Comparing minibinder variants against SixA

The target is the phosphohistidine phosphatase SixA.

Target sequence: MHELILLRHAEAQPATSGANDQNRRLSGRGEQEAKAAGKWLASHGVKVDRVLCSPSERTRATAELALNAYGKAPATEFADDIYEATPGELLALLDQYGDAGTVMLVGHNPGIERLVALLVEGRSDEFRGMPPAGLAVLHLNGTLEPGNARLDAFWSP

Starting binder sequence: GIKISVSESNDEHLPNPKLTAFVDVIYYSEAPENKEKVVKEIKEILKPIFKELKKEGYEAVLVDINLYSKSEGRIFGIVVEKISLN

Predicted starting complex, target first:
Amino acid sequence: MHELILLRHAEAQPATSGANDQNRRLSGRGEQEAKAAGKWLASHGVKVDRVLCSPSERTRATAELALNAYGKAPATEFADDIYEATPGELLALLDQYGDAGTVMLVGHNPGIERLVALLVEGRSDEFRGMPPAGLAVLHLNGTLEPGNARLDAFWSP
Amino acid sequence: GIKISVSESNDEHLPNPKLTAFVDVIYYSEAPENKEKVVKEIKEILKPIFKELKKEGYEAVLVDINLYSKSEGRIFGIVVEKISLN
């Protein structure tokens, strides 16, 4: 893996006590945000080889709308471990994909925004946030060692 | 070496995420060590941090401990725990 794209799901309905969080849907704004993320990837010539996506409704919908707007269909794998993942859990999952070229991971905060900080700054508390449908493009020098990534792009709708 | 990050939760999966703190630990070693021994030592270091977080009004801590080997260039141990401070 030499390039990692971290995509937070687009705006969703708010969380409610007692509801199944995995079934929270995108808002209408969230659908437009997800399409915009896909258009950004296409217009910047990003070549995604594999997609790892959380199984929740909001991440599936974000990935589907983004990839449709991106105009390509890279192999997509759903990984339960992404849902509610800490930055360390995401890092351990990604370590299993060392042979992939460019991986896009579609997930949730706080794991996504803290993983960007961990890889770029070497500390998970150095990052100020990632908005819904925000994405980070990270260049990796053949390693997932904390603090060793270069942030090539940070974009949000 | 050891790096410890302490932060407020923005956990989108919780209705009230600001009652949970994150404590993220990266332990750097030259080669893999005994996981149980290292984790035990790390937990002793974290005790005063948990005490301070309770005093600040947190009800829980999500602890994420990562054991990294420089010689192998990989994680050799992970511990994730959610700990009640009540």

Every structure and binding outcome here is a computed prediction, and none has been measured.

Round 1. Does the binder mutation N10Q improve binding, or is it a liability?

Result: It is a predicted liability. In the parent, meaning the best design so far, loop residue N10 only grazes target N109, P110, E113 and R114. Glutamine carries the same amide one carbon farther out, yet the variant cannot be placed reliably on the target. Such light contacts do not explain the decline. The starting design remains the parent.

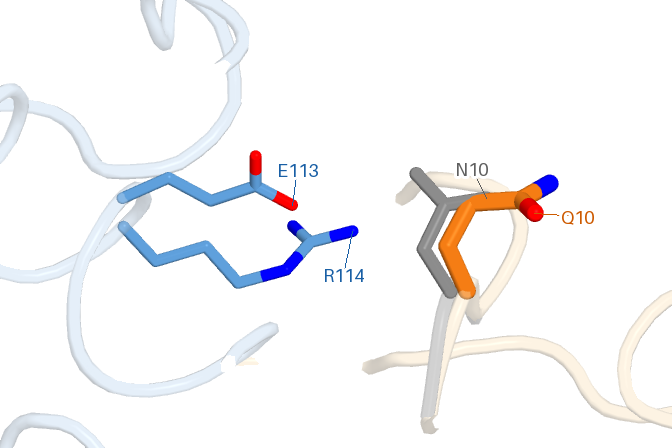
N10Q near target E113 and R114, with the old side chain in gray, the new one in orange and target residues in blue. Each close-up shows one of several predicted models, with close polar atoms joined by dashes; a bond that most other predictions lack is treated as absent in the text.

Round 2. Consider D11A. Does it raise, lower or preserve binding to the target?

Result: It lowers predicted binding. Binder D11, in the same loop, rests against target P110, and with alanine the binding arrangement becomes uncertain. Aspartate may supply a useful contact or help shape the loop. The parent keeps D11.

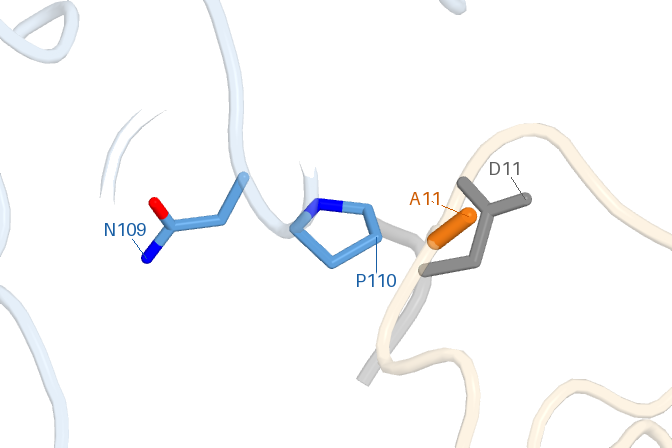
D11A overlaid on the parent's pose, with target N109 and P110.

Round 3. Is the D64W variant worth pursuing for binding?

Result: No, it is predicted to bind worse. D64, on the binder's third strand, lies against target T86 and hydrogen bonds to it and to the backbone of target G88. The variant has no dependable placement. A bulky indole probably fits poorly where a small carboxylate accepts hydrogen bonds, and D64 stays.

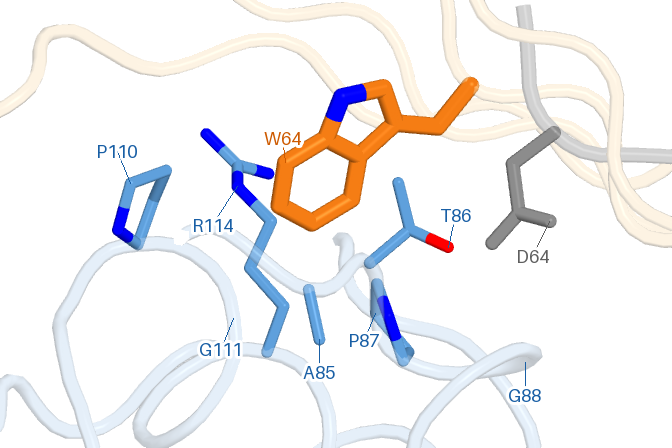
D64W with target A85, T86, P87, G88, P110, G111 and R114.

Round 4. Should I expect P15Q with F22E to boost binding?

Result: No, expect a decline. In the parent, loop residue P15 touches target S17, and F22 on the second strand leans on target R114. How the double mutant would sit is unclear. Glutamate might seem a natural partner for arginine, but it gives up the ring's broad packing surface. Either mutation could be responsible, and neither is kept.

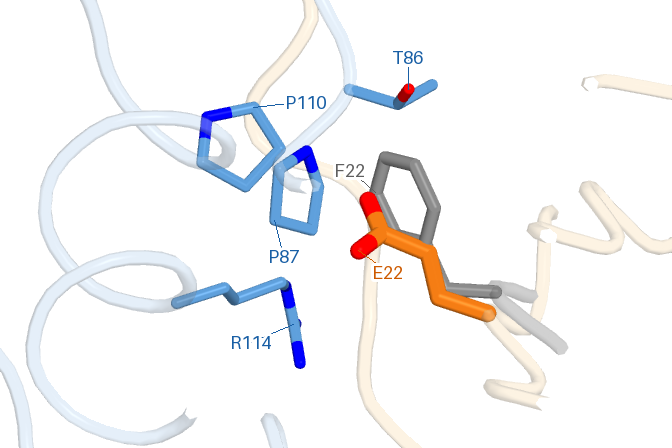
F22E overlaid on the parent's pose, with target T86, P87, P110 and R114.

Round 5. What is the best estimate of whether V6H strengthens, weakens or preserves binding?

Result: It weakens binding, by this prediction. V6, on the binder's first strand, makes only glancing contact with target D125, and the histidine variant yields no trustworthy complex. The contacts offer little explanation, though valine suits strands and may support the binder's own fold. The parent is unchanged.

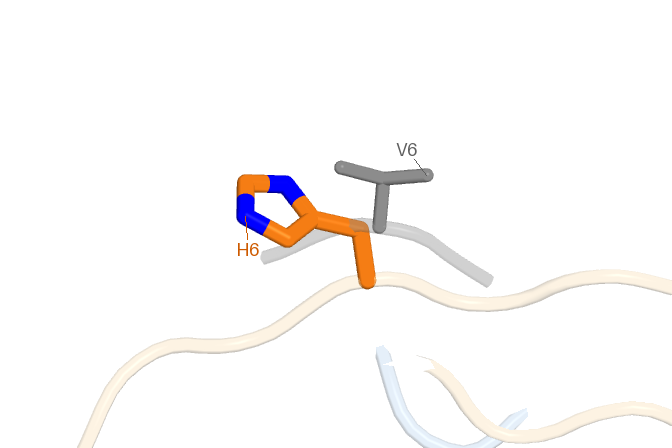
V6H overlaid on the parent's pose, with no target residue near enough to draw.

Round 6. Does D11V with E12H improve binding, or is the pair a liability?

Result: The pair is a predicted liability. Binder D11 meets target P110, while binder E12 forms a salt bridge with target R8 and hydrogen bonds with target H9, R24, H108 and N109. Replacing both acids leaves the binder's position unresolved. Histidine may suit this basic pocket poorly, but D11A has already shown that changing position 11 alone can hurt. Both acids stay.

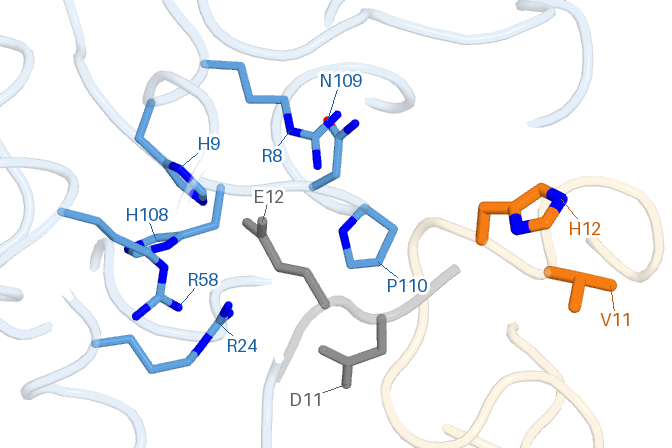
E12H and D11V overlaid on the parent's pose, with target R8, H9, R24, R58, H108, N109 and P110.

Round 7. Consider P15K. Does it raise, lower or preserve binding?

Result: It lowers computed binding. Binder P15 sits against target S17, whereas the lysine variant is placed too uncertainly to assign contacts. Proline restricts the backbone and may hold this loop in shape, an idea that also fits the variant containing P15Q. Proline is retained.

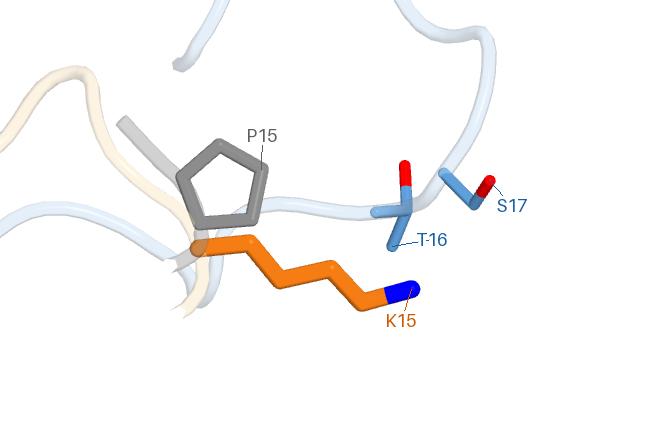
P15K with target T16 and S17.

Round 8. Is the variant carrying N10S and Y68I worth pursuing for binding?

Result: No, it is expected to bind worse. Binder N10 has only faint contacts, while Y68, on the binder's third strand, lies against target E145. No convincing bound arrangement emerges for the variant. Losing the aromatic ring may matter, but position 10 is also sensitive in round 1, so the cause remains open. Both mutations are dropped.

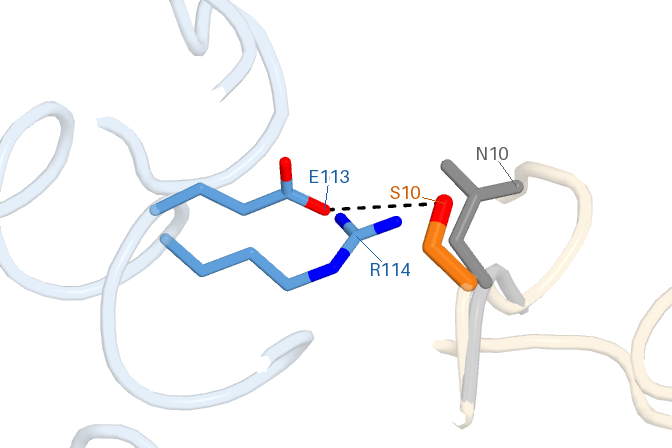
N10S with target E113 and R114.

Round 9. Should I expect N66I to boost binding?

Result: Yes, a large boost is predicted. N66, on the binder's third strand, scarcely reaches target G88. Isoleucine instead packs against target L91 and L118, two helix leucines, and matching their nonpolar surface probably explains the gain.

Elsewhere, binder I78 also reaches target L91, and binder Y28 gains a hydrogen bond to the backbone of target P146. The improvement comes even though binder E12 loses its salt bridge to target R8 and its contacts with target H9. The N66I variant becomes the parent.

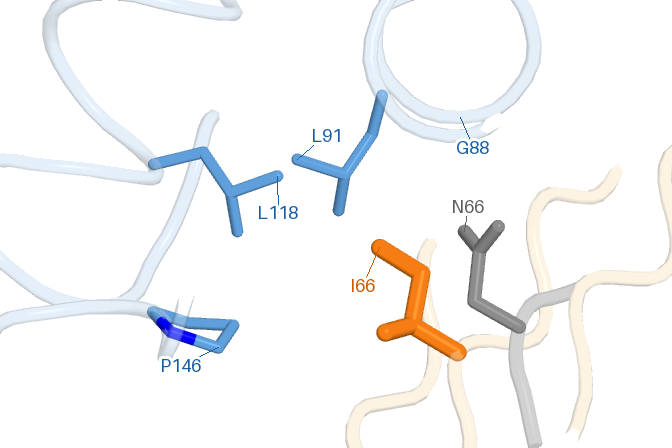
N66I with target G88, L91, L118 and P146.

Round 10. By the best estimate, does I26N with V80N strengthen, weaken or preserve binding?

Result: It greatly weakens predicted binding. I26, on the binder's second strand, nestles against target L118 and P146, while asparagine only skims these and target G122 and R123. On the binder's fourth strand, V80 contacts target G88 and E89; its replacement keeps E89 and adds a hydrogen bond to target T86.

Binder I66 gains contact with target G88, and binder Y28 loses its hydrogen bond to target P146. Lost nonpolar packing plausibly outweighs the new polar bond, though the two mutations cannot be separated. Neither is carried forward.

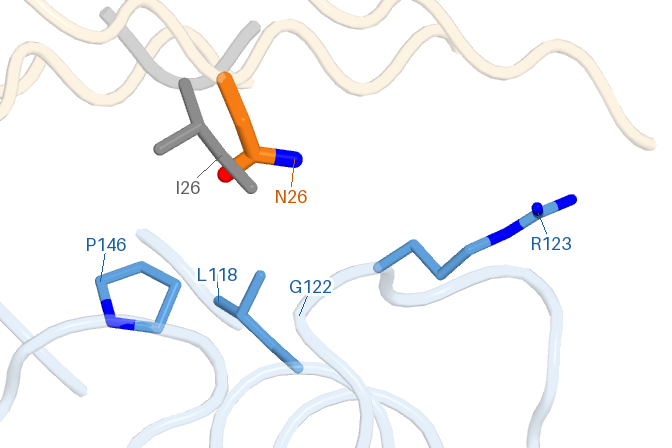
I26N with target L118, G122, R123 and P146.

Round 11. Does I75V improve binding, or is it a liability?

Result: It improves modelled binding. On the binder's fourth strand, I75 touches target L91. Valine, one carbon smaller, touches both L91 and A92, and its backbone hydrogen bonds to target D95. The shorter side chain may let the strand settle more comfortably against this helix.

Other contacts shift too. Binder H13 gains a hydrogen bond to target E84, and binder I66 and Y68 reach target G88 and P146, respectively. Binder F22 parts from target T86, binder I78 parts from target L91, and binder Y28 loses its hydrogen bond to target P146. I75V joins N66I in the parent.

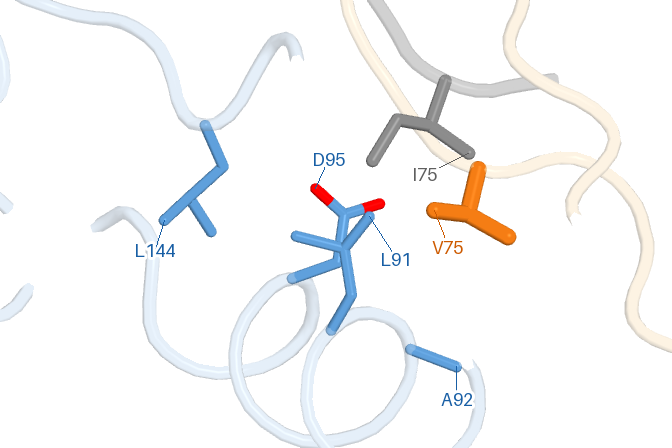
I75V with target L91, A92, D95 and L144.

Round 12. Consider G73K. Does it raise, lower or preserve binding?

Result: It roughly preserves predicted binding. Whether glycine or lysine, this residue on the binder's fourth strand only brushes target D95, and the added charge forms no salt bridge. Binder I26 and Y68 lose contact with target P146, and binder I78 with target E89, at no evident cost. The parent keeps glycine.

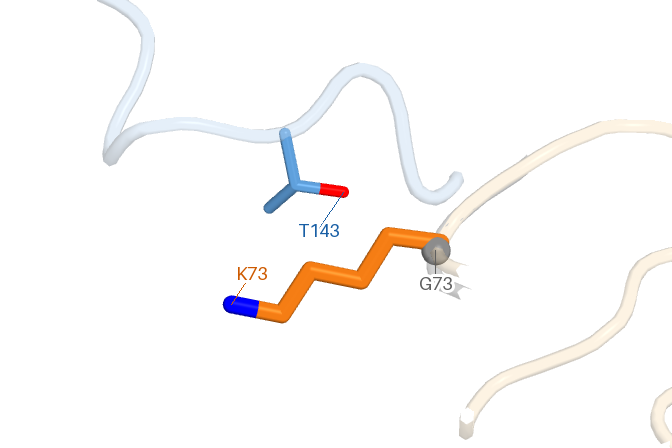
G73K with target T143.

Round 13. Is the variant carrying F22W and I66S worth pursuing for binding?

Result: No, it is predicted to bind far worse. In the parent, F22 fits against target P87 and R114, and I66 against target G88 and L91. The variant cannot be positioned with any assurance. Small, polar serine probably forfeits the packing that N66I brings, but the larger ring at binder position 22 could also interfere. The parent stands.

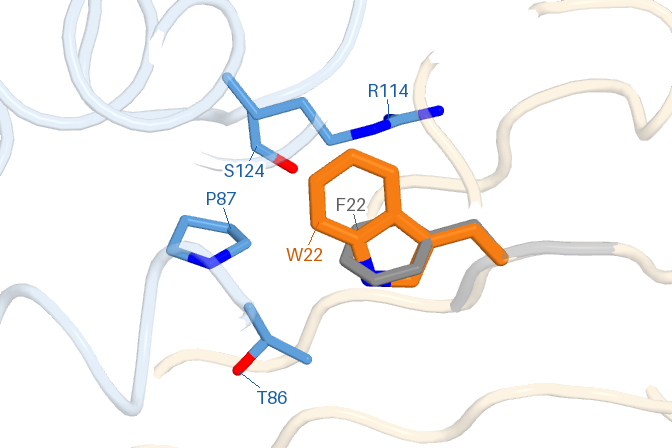
F22W overlaid on the parent's pose, with target T86, P87, R114 and S124.

Round 14. Should I expect V75P to boost binding?

Result: No, expect little change. Binder V75 contacts target L91 and A92 and makes a backbone hydrogen bond to target D95. Proline, which has no backbone NH, simply rests against D95. That hydrogen bond therefore seems dispensable, and compact size may better explain the advantage over isoleucine. Valine stays.

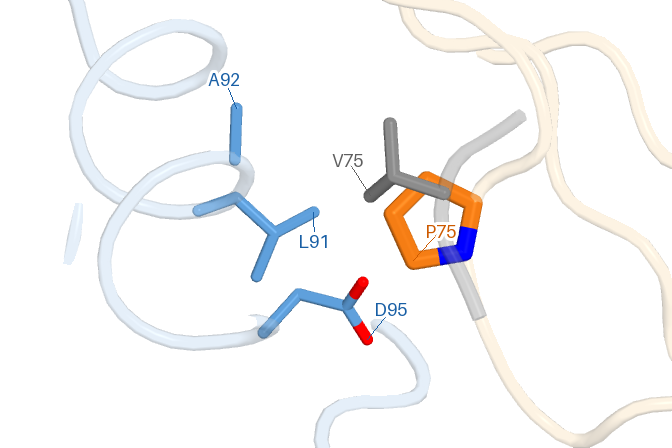
V75P with target L91, A92 and D95.

Round 15. What is the best estimate of whether Y68W with I78V strengthens, weakens or preserves binding?

Result: The pair strengthens binding, by this prediction. Binder Y68 lies on target E145 and P146 and hydrogen bonds to target T143 and the E145 backbone. Tryptophan gives up those bonds but spreads across target L144, E145 and P146. At binder position 78, valine keeps isoleucine's contacts with target G88 and E89 and adds A92.

Binder R74 now packs against target D95 and forms a salt bridge with it, while binder V75 loses its A92 contact and D95 hydrogen bond. Broader aromatic coverage and a snugger fourth strand may both help, but neither mutation is tested alone. Both are kept.

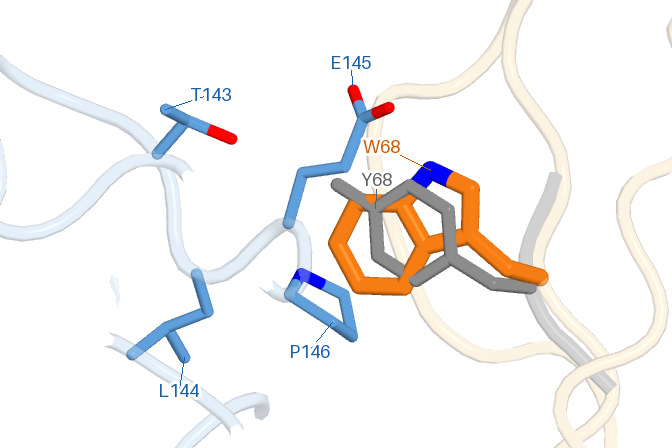
Y68W with target T143, L144, E145 and P146.

The best design overall carries N66I, Y68W, I75V and I78V. It is predicted to bind far better than the start, and its interface is modelled with confidence.

Final binder sequence: GIKISVSESNDEHLPNPKLTAFVDVIYYSEAPENKEKVVKEIKEILKPIFKELKKEGYEAVLVDIILWSKSEGRVFGVVVEKISLN

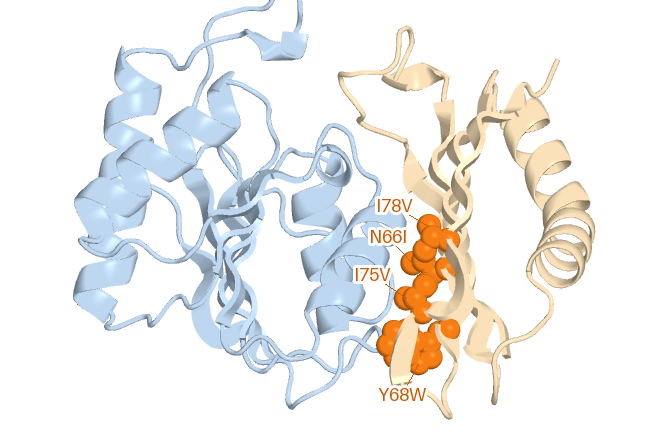
The whole final complex, with the target in pale blue, the binder in pale orange and side chains that differ from the start as orange spheres.

Against SixA, the predictions favor nonpolar strand residues covering target L91, L118 and P146. The clearest case is isoleucine at binder position 66. Paired mutations also support binder I26 and V80, a broad aromatic at 68 against the target loop from L144 to P146, and valine at 78. Binder position 75 does best with a compact residue, valine or proline.

Around this core, the predictions favor keeping binder D64 for its hydrogen bonds to target T86 and G88, along with D11 and P15 in the binder's loop. Binder V6 and N10 are also best left alone, despite their slight contacts. The case for binder F22 and E12 is less certain, since neither is changed alone and the initial E12 contacts do not persist in the final complex. The changes to avoid, by these predictions, are bulk at binder position 64 and polar replacements on the binder's nonpolar face, even when they add a hydrogen bond.